# Nanobody substitutions at the RelE toxin interface

The target was the addiction module toxin RelE from the Patescibacteria group.

Target sequence: MYHKHYTKRFQKSFKKVIRSGKIKREEVEFVINILASGDKLAPNYQDHPLHGRFDGFRECHVKGDLLLMYYIKNQELVLVLFDIGTHSELF

Starting nanobody, numbered sequentially: QVQLQESGGGLVQAGGSLRLSCAASGNISSDRYAGWYRQAPGKEREFVASITSRGNTIYADSVKGRFTISRDNAKNTVYLQMNSLKPEDTAVYYCAVLNRDPSSPYDSYLYWGQGTQVTVSS

Predicted complex (target, then binder):
Amino acid sequence: MYHKHYTKRFQKSFKKVIRSGKIKREEVEFVINILASGDKLAPNYQDHPLHGRFDGFRECHVKGDLLLMYYIKNQELVLVLFDIGTHSELF
Amino acid sequence: QVQLQESGGGLVQAGGSLRLSCAASGNISSDRYAGWYRQAPGKEREFVASITSRGNTIYADSVKGRFTISRDNAKNTVYLQMNSLKPEDTAVYYCAVLNRDPSSPYDSYLYWGQGTQVTVSS
Repeated sequence: MYHKHYTKRFQKSFKKVIRSGKIKREEVEFVINILASGDKLAPNYQDHPLHGRFDGFRECHVKGDLLLMYYIKNQELVLVLFDIGTHSELF
Repeated sequence: QVQLQESGGGLVQAGGSLRLSCAASGNISSDRYAGWYRQAPGKEREFVASITSRGNTIYADSVKGRFTISRDNAKNTVYLQMNSLKPEDTAVYYCAVLNRDPSSPYDSYLYWGQGTQVTVSS
């Protein structure tokens, strides 16, 4: 459905998060793949648009206080994985 | 709790086919997501395919066009049809299910099967 694009920013943050032990790589991959399929996440992920500085971006709660920040290029059918981290790390 | 039982693994010659099954039991939510991972000796477990509750699918690039994931909701079973198998596909294949906990509105849990060996000989 959507082609996944992992930004350099996301890749760096992702390695840091996995090394911290907060979450397993597969848990994040599963959420990303749901988004890439074009389906909506279940309500417990609290997926919603961001505003202001990050207008056009979305975030969801992957697990606990860990957030995935992303956006979709609808015309190109690309899911852009922008960053991952806690609220204080991202904002 | 969710329990997963894989079956259908085995030894096959390159170019052959296998069909893996994963039967799920326990407290299975209707909005569950399912997938397959694999782990070759000395490598990290890697994503193979996933399927959403609505039937939308995603594949790893290495298996696109050769593998097909499907589900039978009435049987709570997920399948992986593997065609044109290569020696590089040799691995233990794990079923994974992301199941929403109906008693906790913000929790989902990732459940794993015990794995089934697939060996592709040249």

All structures and binding effects described here were computed, not measured.

## CDR3, CDR1 and the target's Phe30 patch

The first variant changed serine 108 to valine in CDR3, where the serine had hydrogen-bonded to the target's Asn44. It was expected to bind far less tightly than the starting design. No reliable complex emerged, possibly because valine lacks the hydroxyl that this polar contact needs.

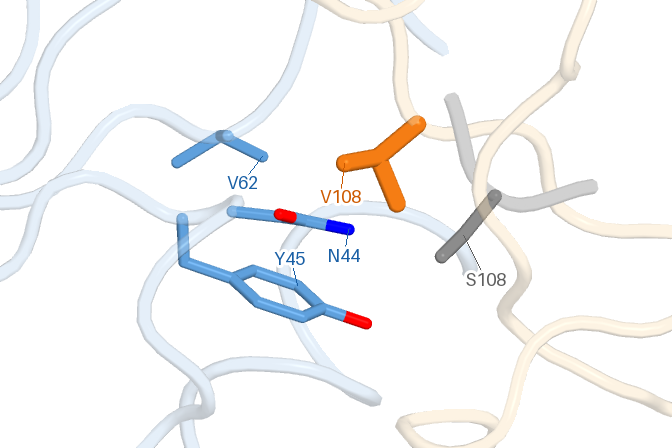
Serine 108 to valine near target Asn44, Tyr45 and Val62, with the old side chain gray, the new one orange and the target blue. Only one of the repeated predictions is pictured each time, with dashes for its possible hydrogen bonds; only those that persist from model to model count as bonds in the text.

In CDR1, tyrosine 33 to arginine replaced a ring that lay against the target's Phe30 and Ile34 and hydrogen-bonded to the backbone of Lys40. The variant showed much poorer predicted binding. Its placement was uncertain, but a flexible, charged side chain was probably a poor cover for that hydrophobic patch.

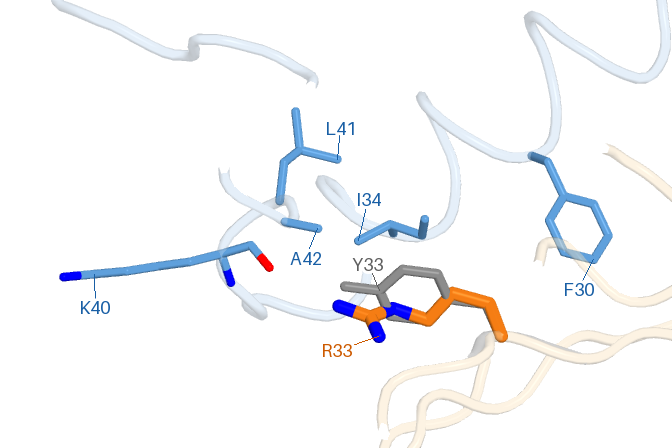
Tyrosine 33 to arginine, overlaid on the earlier pose, near target Phe30, Ile34 and Lys40.

Tyrosine 106 to serine removed a CDR3 ring that rested on the target's Gln46. The predicted effect was inconsequential, and the starting design remained the current lead. The serine only grazed target Asn44, while binder Tyr109 gained contact with target Lys63. The ring seemed dispensable, or else that new contact made up for it.

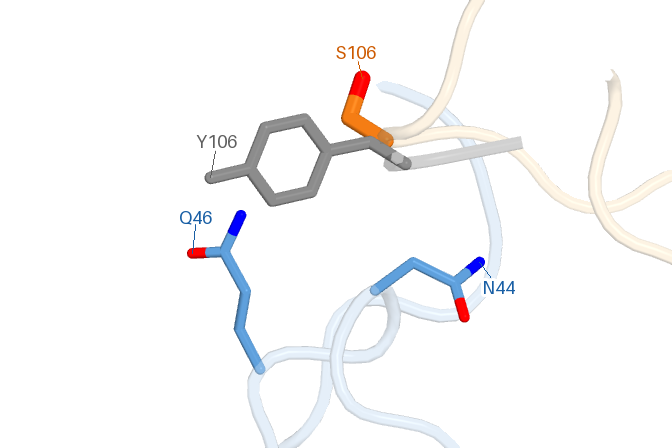
Tyrosine 106 to serine beside target Asn44 and Gln46.

One variant combined tyrosine 33 to glutamate, tyrosine 106 to phenylalanine and leucine 110 to phenylalanine. The original residues had touched, respectively, the target's Phe30, Ile34 and Lys40; its Gln46; and its Glu26 and Glu27. Predicted binding was greatly diminished. The complex could not be modelled with confidence. A charge against the hydrophobic patch was a plausible cause, though the substitutions were not separated.

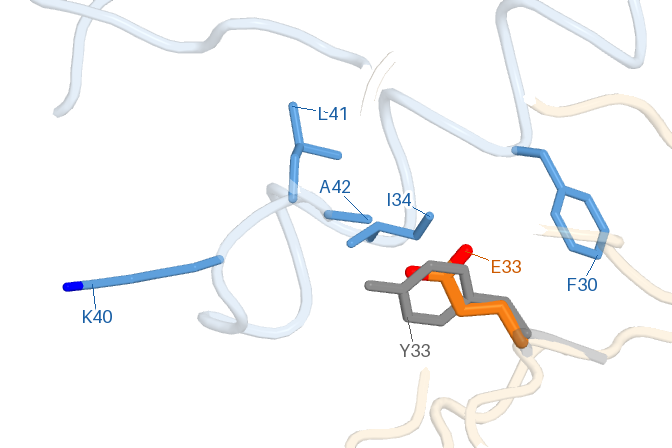
Tyrosine 33 to glutamate, overlaid on the earlier pose, near target Phe30, Ile34 and Lys40.

Alanine 96 to tyrosine enlarged a residue at the base of CDR3 that touched the target's Phe30. This variant was expected to bind far more weakly than the current lead. It found no dependable position on the target, suggesting that a space suited to a methyl group could not take a ring.

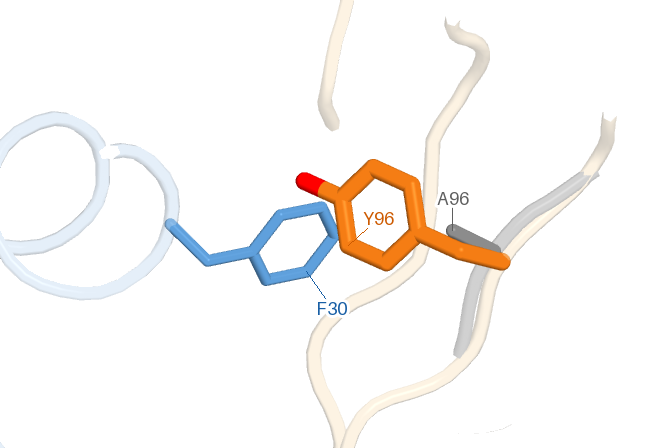
Alanine 96 to tyrosine, overlaid on the earlier pose, next to target Phe30.

## CDR2 and CDR3 around the rim

Isoleucine 58 to aspartate altered a CDR2 residue that lay on the target helix at Asn33, Ala36 and Ser37. Modelled binding was much poorer. The pose was unreliable, perhaps because a short carboxylate gave up nonpolar contact and was costly to shield from water.

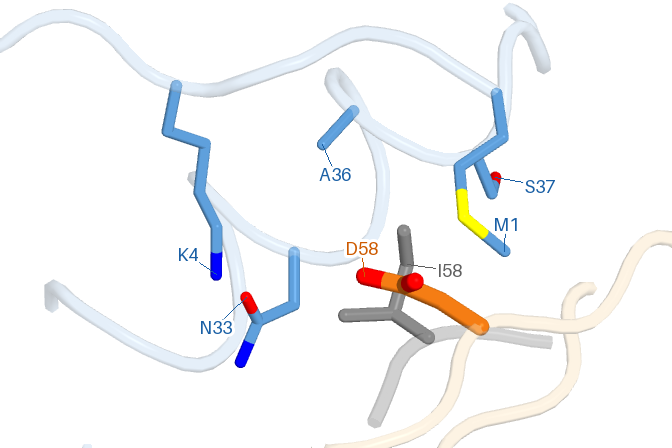
Isoleucine 58 to aspartate near target Met1, Asn33, Ala36 and Ser37.

Tyrosine 106 to leucine revisited the CDR3 position that rested on the target's Gln46. The computed verdict was beneficial, and this variant became the current lead. The leucine merely brushed target Asn44, so its contacts did not explain the gain. It may have suited the loop's shape better than either tyrosine or serine.

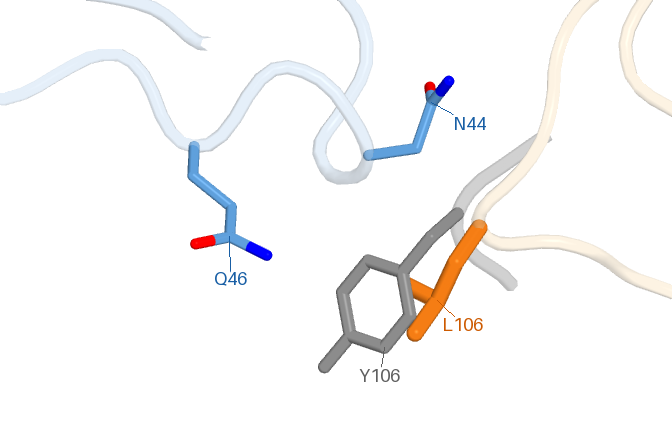
Tyrosine 106 to leucine beside target Asn44 and Gln46.

With Leu106 carried forward, arginine 100 to tyrosine changed a CDR3 residue that only skimmed the target's Ala42, Pro43 and Asn44. Predicted binding fell sharply. No trustworthy complex was obtained, and such faint contacts offered little explanation. The arginine may have supported the loop, or contributed charge near the target's acidic surface.

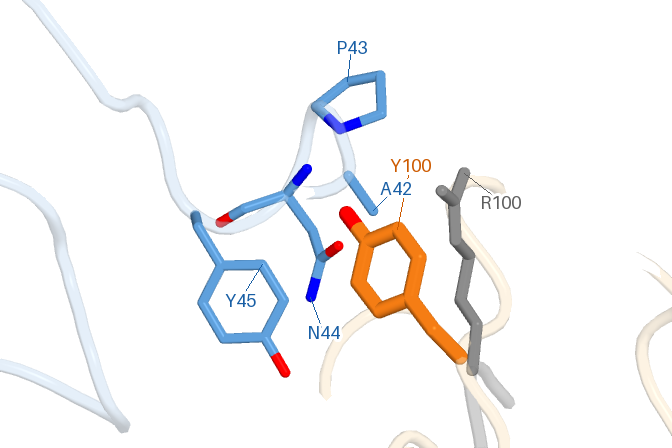
Arginine 100 to tyrosine, overlaid on the earlier pose, near target Ala42, Pro43, Asn44 and Tyr45.

Asparagine 56 to tyrosine came next, in CDR2. The asparagine had hydrogen-bonded to the target's Asp39 in the starting design, but in the current lead it made only glancing contact with Ser37 and Asp39. The variant was expected to bind more tightly and took over as the lead. The ring lay across target Ser37, Gly38 and Asp39, where glycine's lack of a side chain probably let a flat group approach closely. Binder Tyr33 also gained contact with target Tyr45, and binder Tyr37 settled against target Glu29.

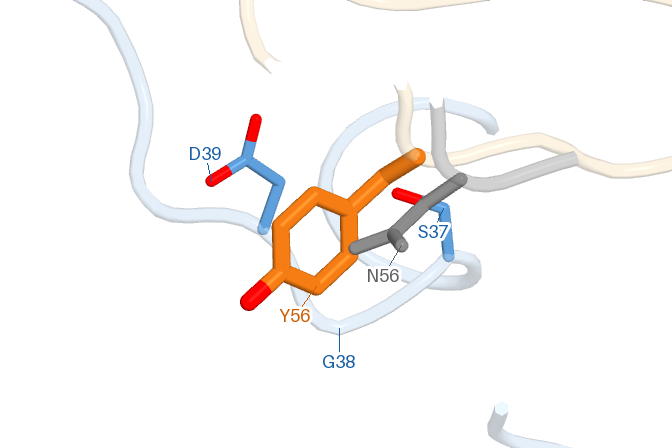
Asparagine 56 to tyrosine beside target Ser37, Gly38 and Asp39.

On the lead carrying Tyr56 and Leu106, aspartate 107 to serine shortened a CDR3 residue that hydrogen-bonded to the backbone of the target's Gly64. The variant showed far poorer computed binding. Its docking was uncertain. Serine may have been too short to reach that backbone, and it lacked a charge to complement nearby target Lys63.

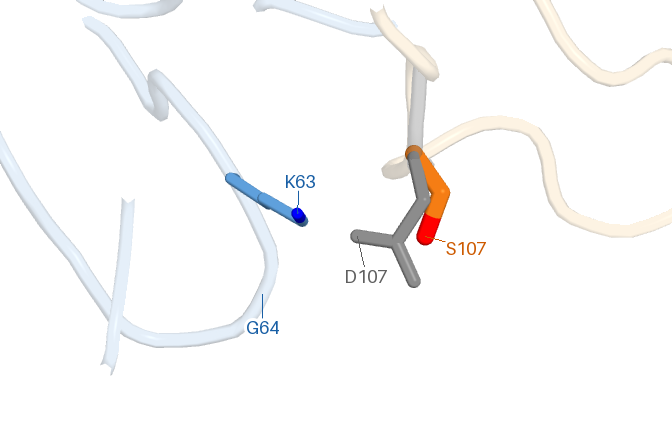
Aspartate 107 to serine near target Lys63 and Gly64.

Isoleucine 58 to leucine moved a branch in the side chain that now touched the target's Met1, Asn33, Ala36 and Ser37. The predicted effect was detrimental, and the lead stood. Leucine reached the same target residues, so any explanation lay in finer details, perhaps its fit or isoleucine's stronger preference for a beta strand.

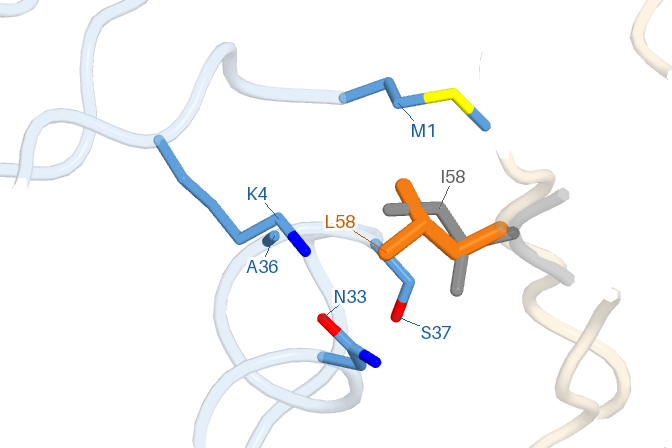
Isoleucine 58 to leucine near target Met1, Asn33, Ala36 and Ser37.

Proline 105 to serine changed a CDR3 residue in marginal contact with the target's Asn44. Modelled binding was greatly diminished. The complex was poorly defined, which so small a contact hardly explained. Proline restricts the backbone and may have held binder Asp107 and Ser108 ready for their hydrogen bonds.

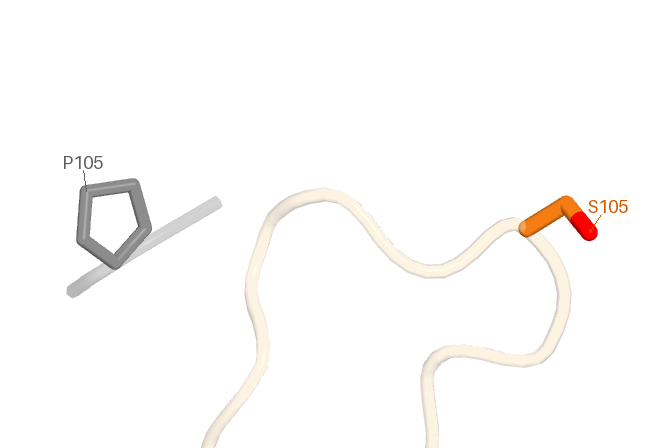
Proline 105 to serine, overlaid on the earlier pose, with no target residue close enough to be drawn.

## The hydrophobic centre and its neighbours

Tyrosine 33 to asparagine, isoleucine 58 to tyrosine and leucine 106 to glycine were made together. In the current lead, Tyr33 touched the target's Phe30, Ile34 and Tyr45 and hydrogen-bonded to the Ala42 backbone. Ile58 met target Met1, Asn33, Ala36 and Ser37, and Leu106 now rested on Gln46. The variant was expected to bind much less tightly. It gave no credible pose. Lost aromatic cover, crowding at the helix or a looser CDR3 could each have contributed.

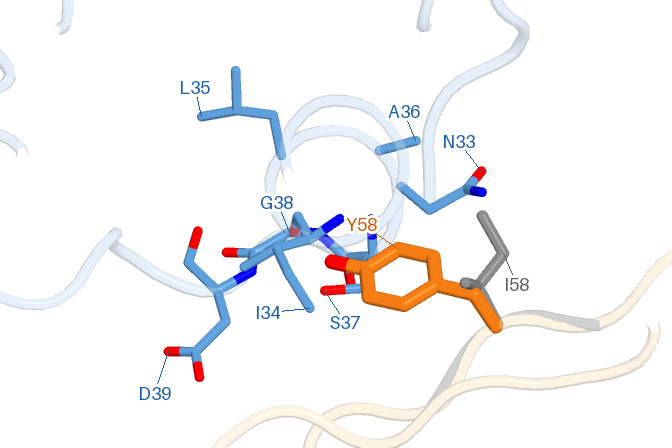
Isoleucine 58 to tyrosine, overlaid on the earlier pose, along target residues Asn33 to Asp39.

Leucine 98 to tyrosine enlarged another CDR3 residue in contact with the target's Phe30. Predicted binding was far poorer. The nanobody could not be placed reliably. As at position 96, the ring probably overfilled the available space, and it may have buried a hydroxyl without a partner.

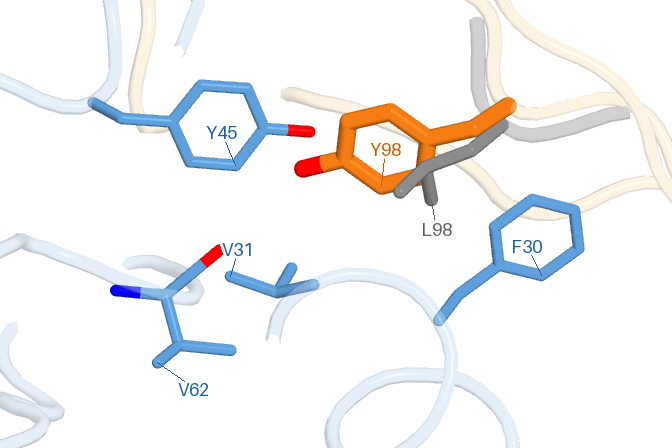
Leucine 98 to tyrosine, overlaid on the earlier pose, near target Phe30, Val31, Tyr45 and Val62.

Another variant joined serine 50 to leucine and isoleucine 58 to leucine in CDR2 with asparagine 99 to aspartate in CDR3. Ser50 had touched the target's Phe30, Ile58 had met Met1, Asn33, Ala36 and Ser37, and Asn99 had no persistent partner on the target. The computed verdict was strongly beneficial, and all three substitutions entered the current lead.

Leu50 reached target Phe30, Asn33 and Ile34, Leu58 kept the isoleucine's partners, and Asp99 still made no lasting contact. Binder Tyr33 lost its contact with target Tyr45. Leu50 filling a hydrophobic gap was the likeliest explanation, since Leu58 alone had been unfavorable, but neither Leu50 nor Asp99 was tried separately.

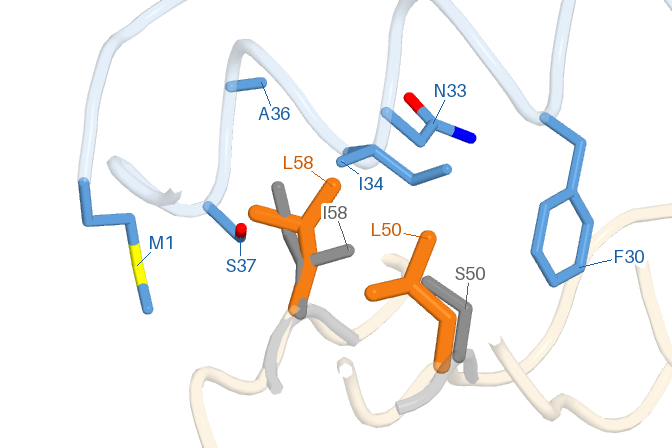
Serine 50 to leucine and isoleucine 58 to leucine near target Met1, Phe30, Asn33, Ile34, Ala36 and Ser37.

That lead then received leucine 98 to aspartate, aspartate 107 to asparagine and serine 108 to aspartate. Leu98 had touched the target's Phe30, Asp107 had hydrogen-bonded to the Gly64 backbone, and Ser108 had by now bonded to Tyr45. Predicted binding dropped steeply. No convincing complex formed in the model. Burying a charge beside Phe30 or disturbing either hydrogen bond might have been responsible.

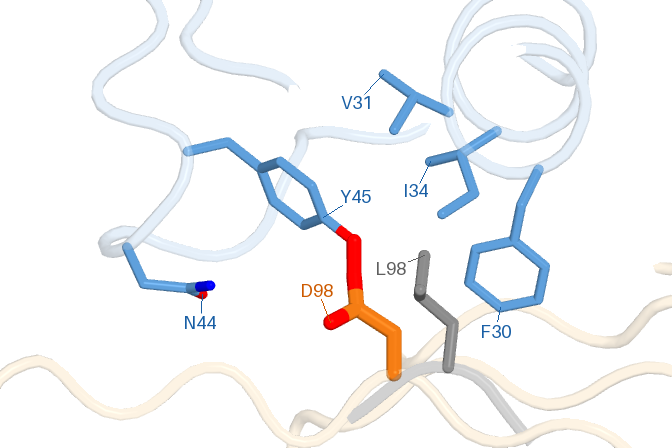
Leucine 98 to aspartate near target Phe30, Val31, Ile34, Asn44 and Tyr45.

Alanine 34 to proline in CDR1 was combined with threonine 52 to valine and tyrosine 56 to arginine in CDR2. The alanine had brushed the target's Phe30, the threonine had touched and hydrogen-bonded to Asp39, and the tyrosine had covered Ser37, Gly38 and Asp39. The variant was expected to bind far less tightly than the current lead.

Pro34 had no lasting target contact. Val52 touched target Ile34, Ser37 and Asp39 without the hydrogen bond, and Arg56 bonded to the Ser37 backbone. Binder Ser53 gained hydrogen bonds to target Asp39, but binder Arg54 no longer lay against that residue, and binder Tyr37 lost its hold on target Glu29. The new bonds apparently could not offset these losses or possible strain from proline in a strand, though no single substitution could be blamed.

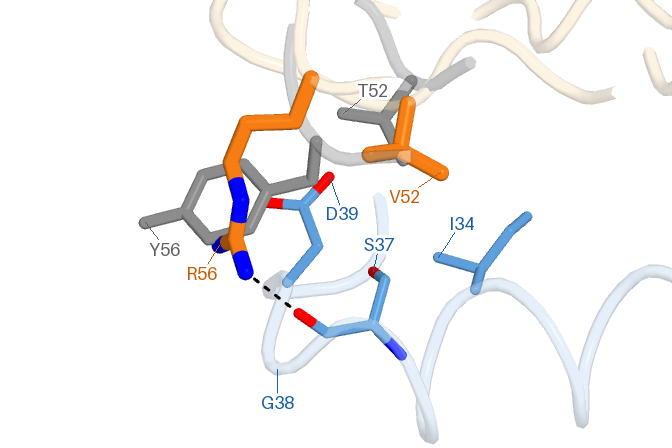
Threonine 52 to valine and tyrosine 56 to arginine near target Ile34, Ser37, Gly38 and Asp39.

## The whole interface

The best design carried serine 50 to leucine, asparagine 56 to tyrosine, isoleucine 58 to leucine, asparagine 99 to aspartate and tyrosine 106 to leucine. Its interface was modelled with confidence, and its predicted binding was far better than the starting design's.

Final sequence: QVQLQESGGGLVQAGGSLRLSCAASGNISSDRYAGWYRQAPGKEREFVALITSRGYTLYADSVKGRFTISRDNAKNTVYLQMNSLKPEDTAVYYCAVLDRDPSSPLDSYLYWGQGTQVTVSS

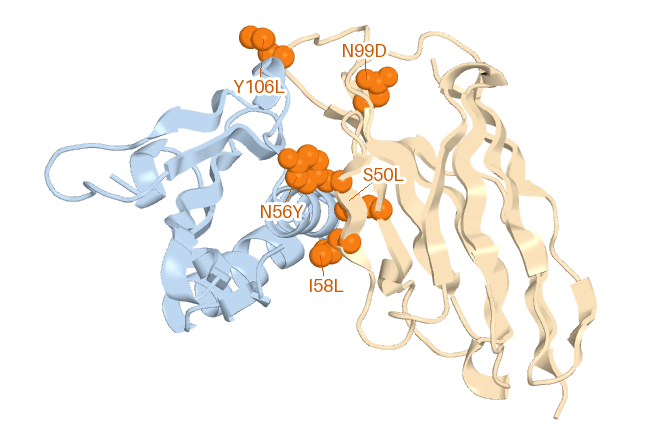
The final complex, with the target pale blue, the binder pale orange and the side chains that differ from the start as orange spheres.

## What RelE wanted from a binder

The predictions favored closely fitted hydrophobic cover over the target's Phe30 and Ile34. That meant an aromatic ring at binder position 33, a small residue at 96, and leucine at 98 and probably at 50. Around the target's Ser37 to Asp39, they favored tyrosine at 56 and an aliphatic residue at 58, where isoleucine beat leucine in the only direct comparison.

Polar contacts bordered this centre. Binder Thr52 hydrogen-bonded to target Asp39 and Arg54 formed a salt bridge with it, while Asp107 and Ser108 bonded to the target's Gly64 backbone and Tyr45. Leucine was preferred at 106. The framework also took part, though its contacts were never varied: Tyr37 met target Glu26, Glu29 and Phe30, Glu44 and Arg45 held Arg25, Phe47 touched Asn33, and Trp112 touched Glu26.

The predictions argued against charges at binder positions 33 and 58, bulky rings at 96 and 98, and shortening Asp107 or removing the hydroxyl of Ser108. They also favored keeping Arg100 and Pro105, whose replacement was costly although they hardly reached the target.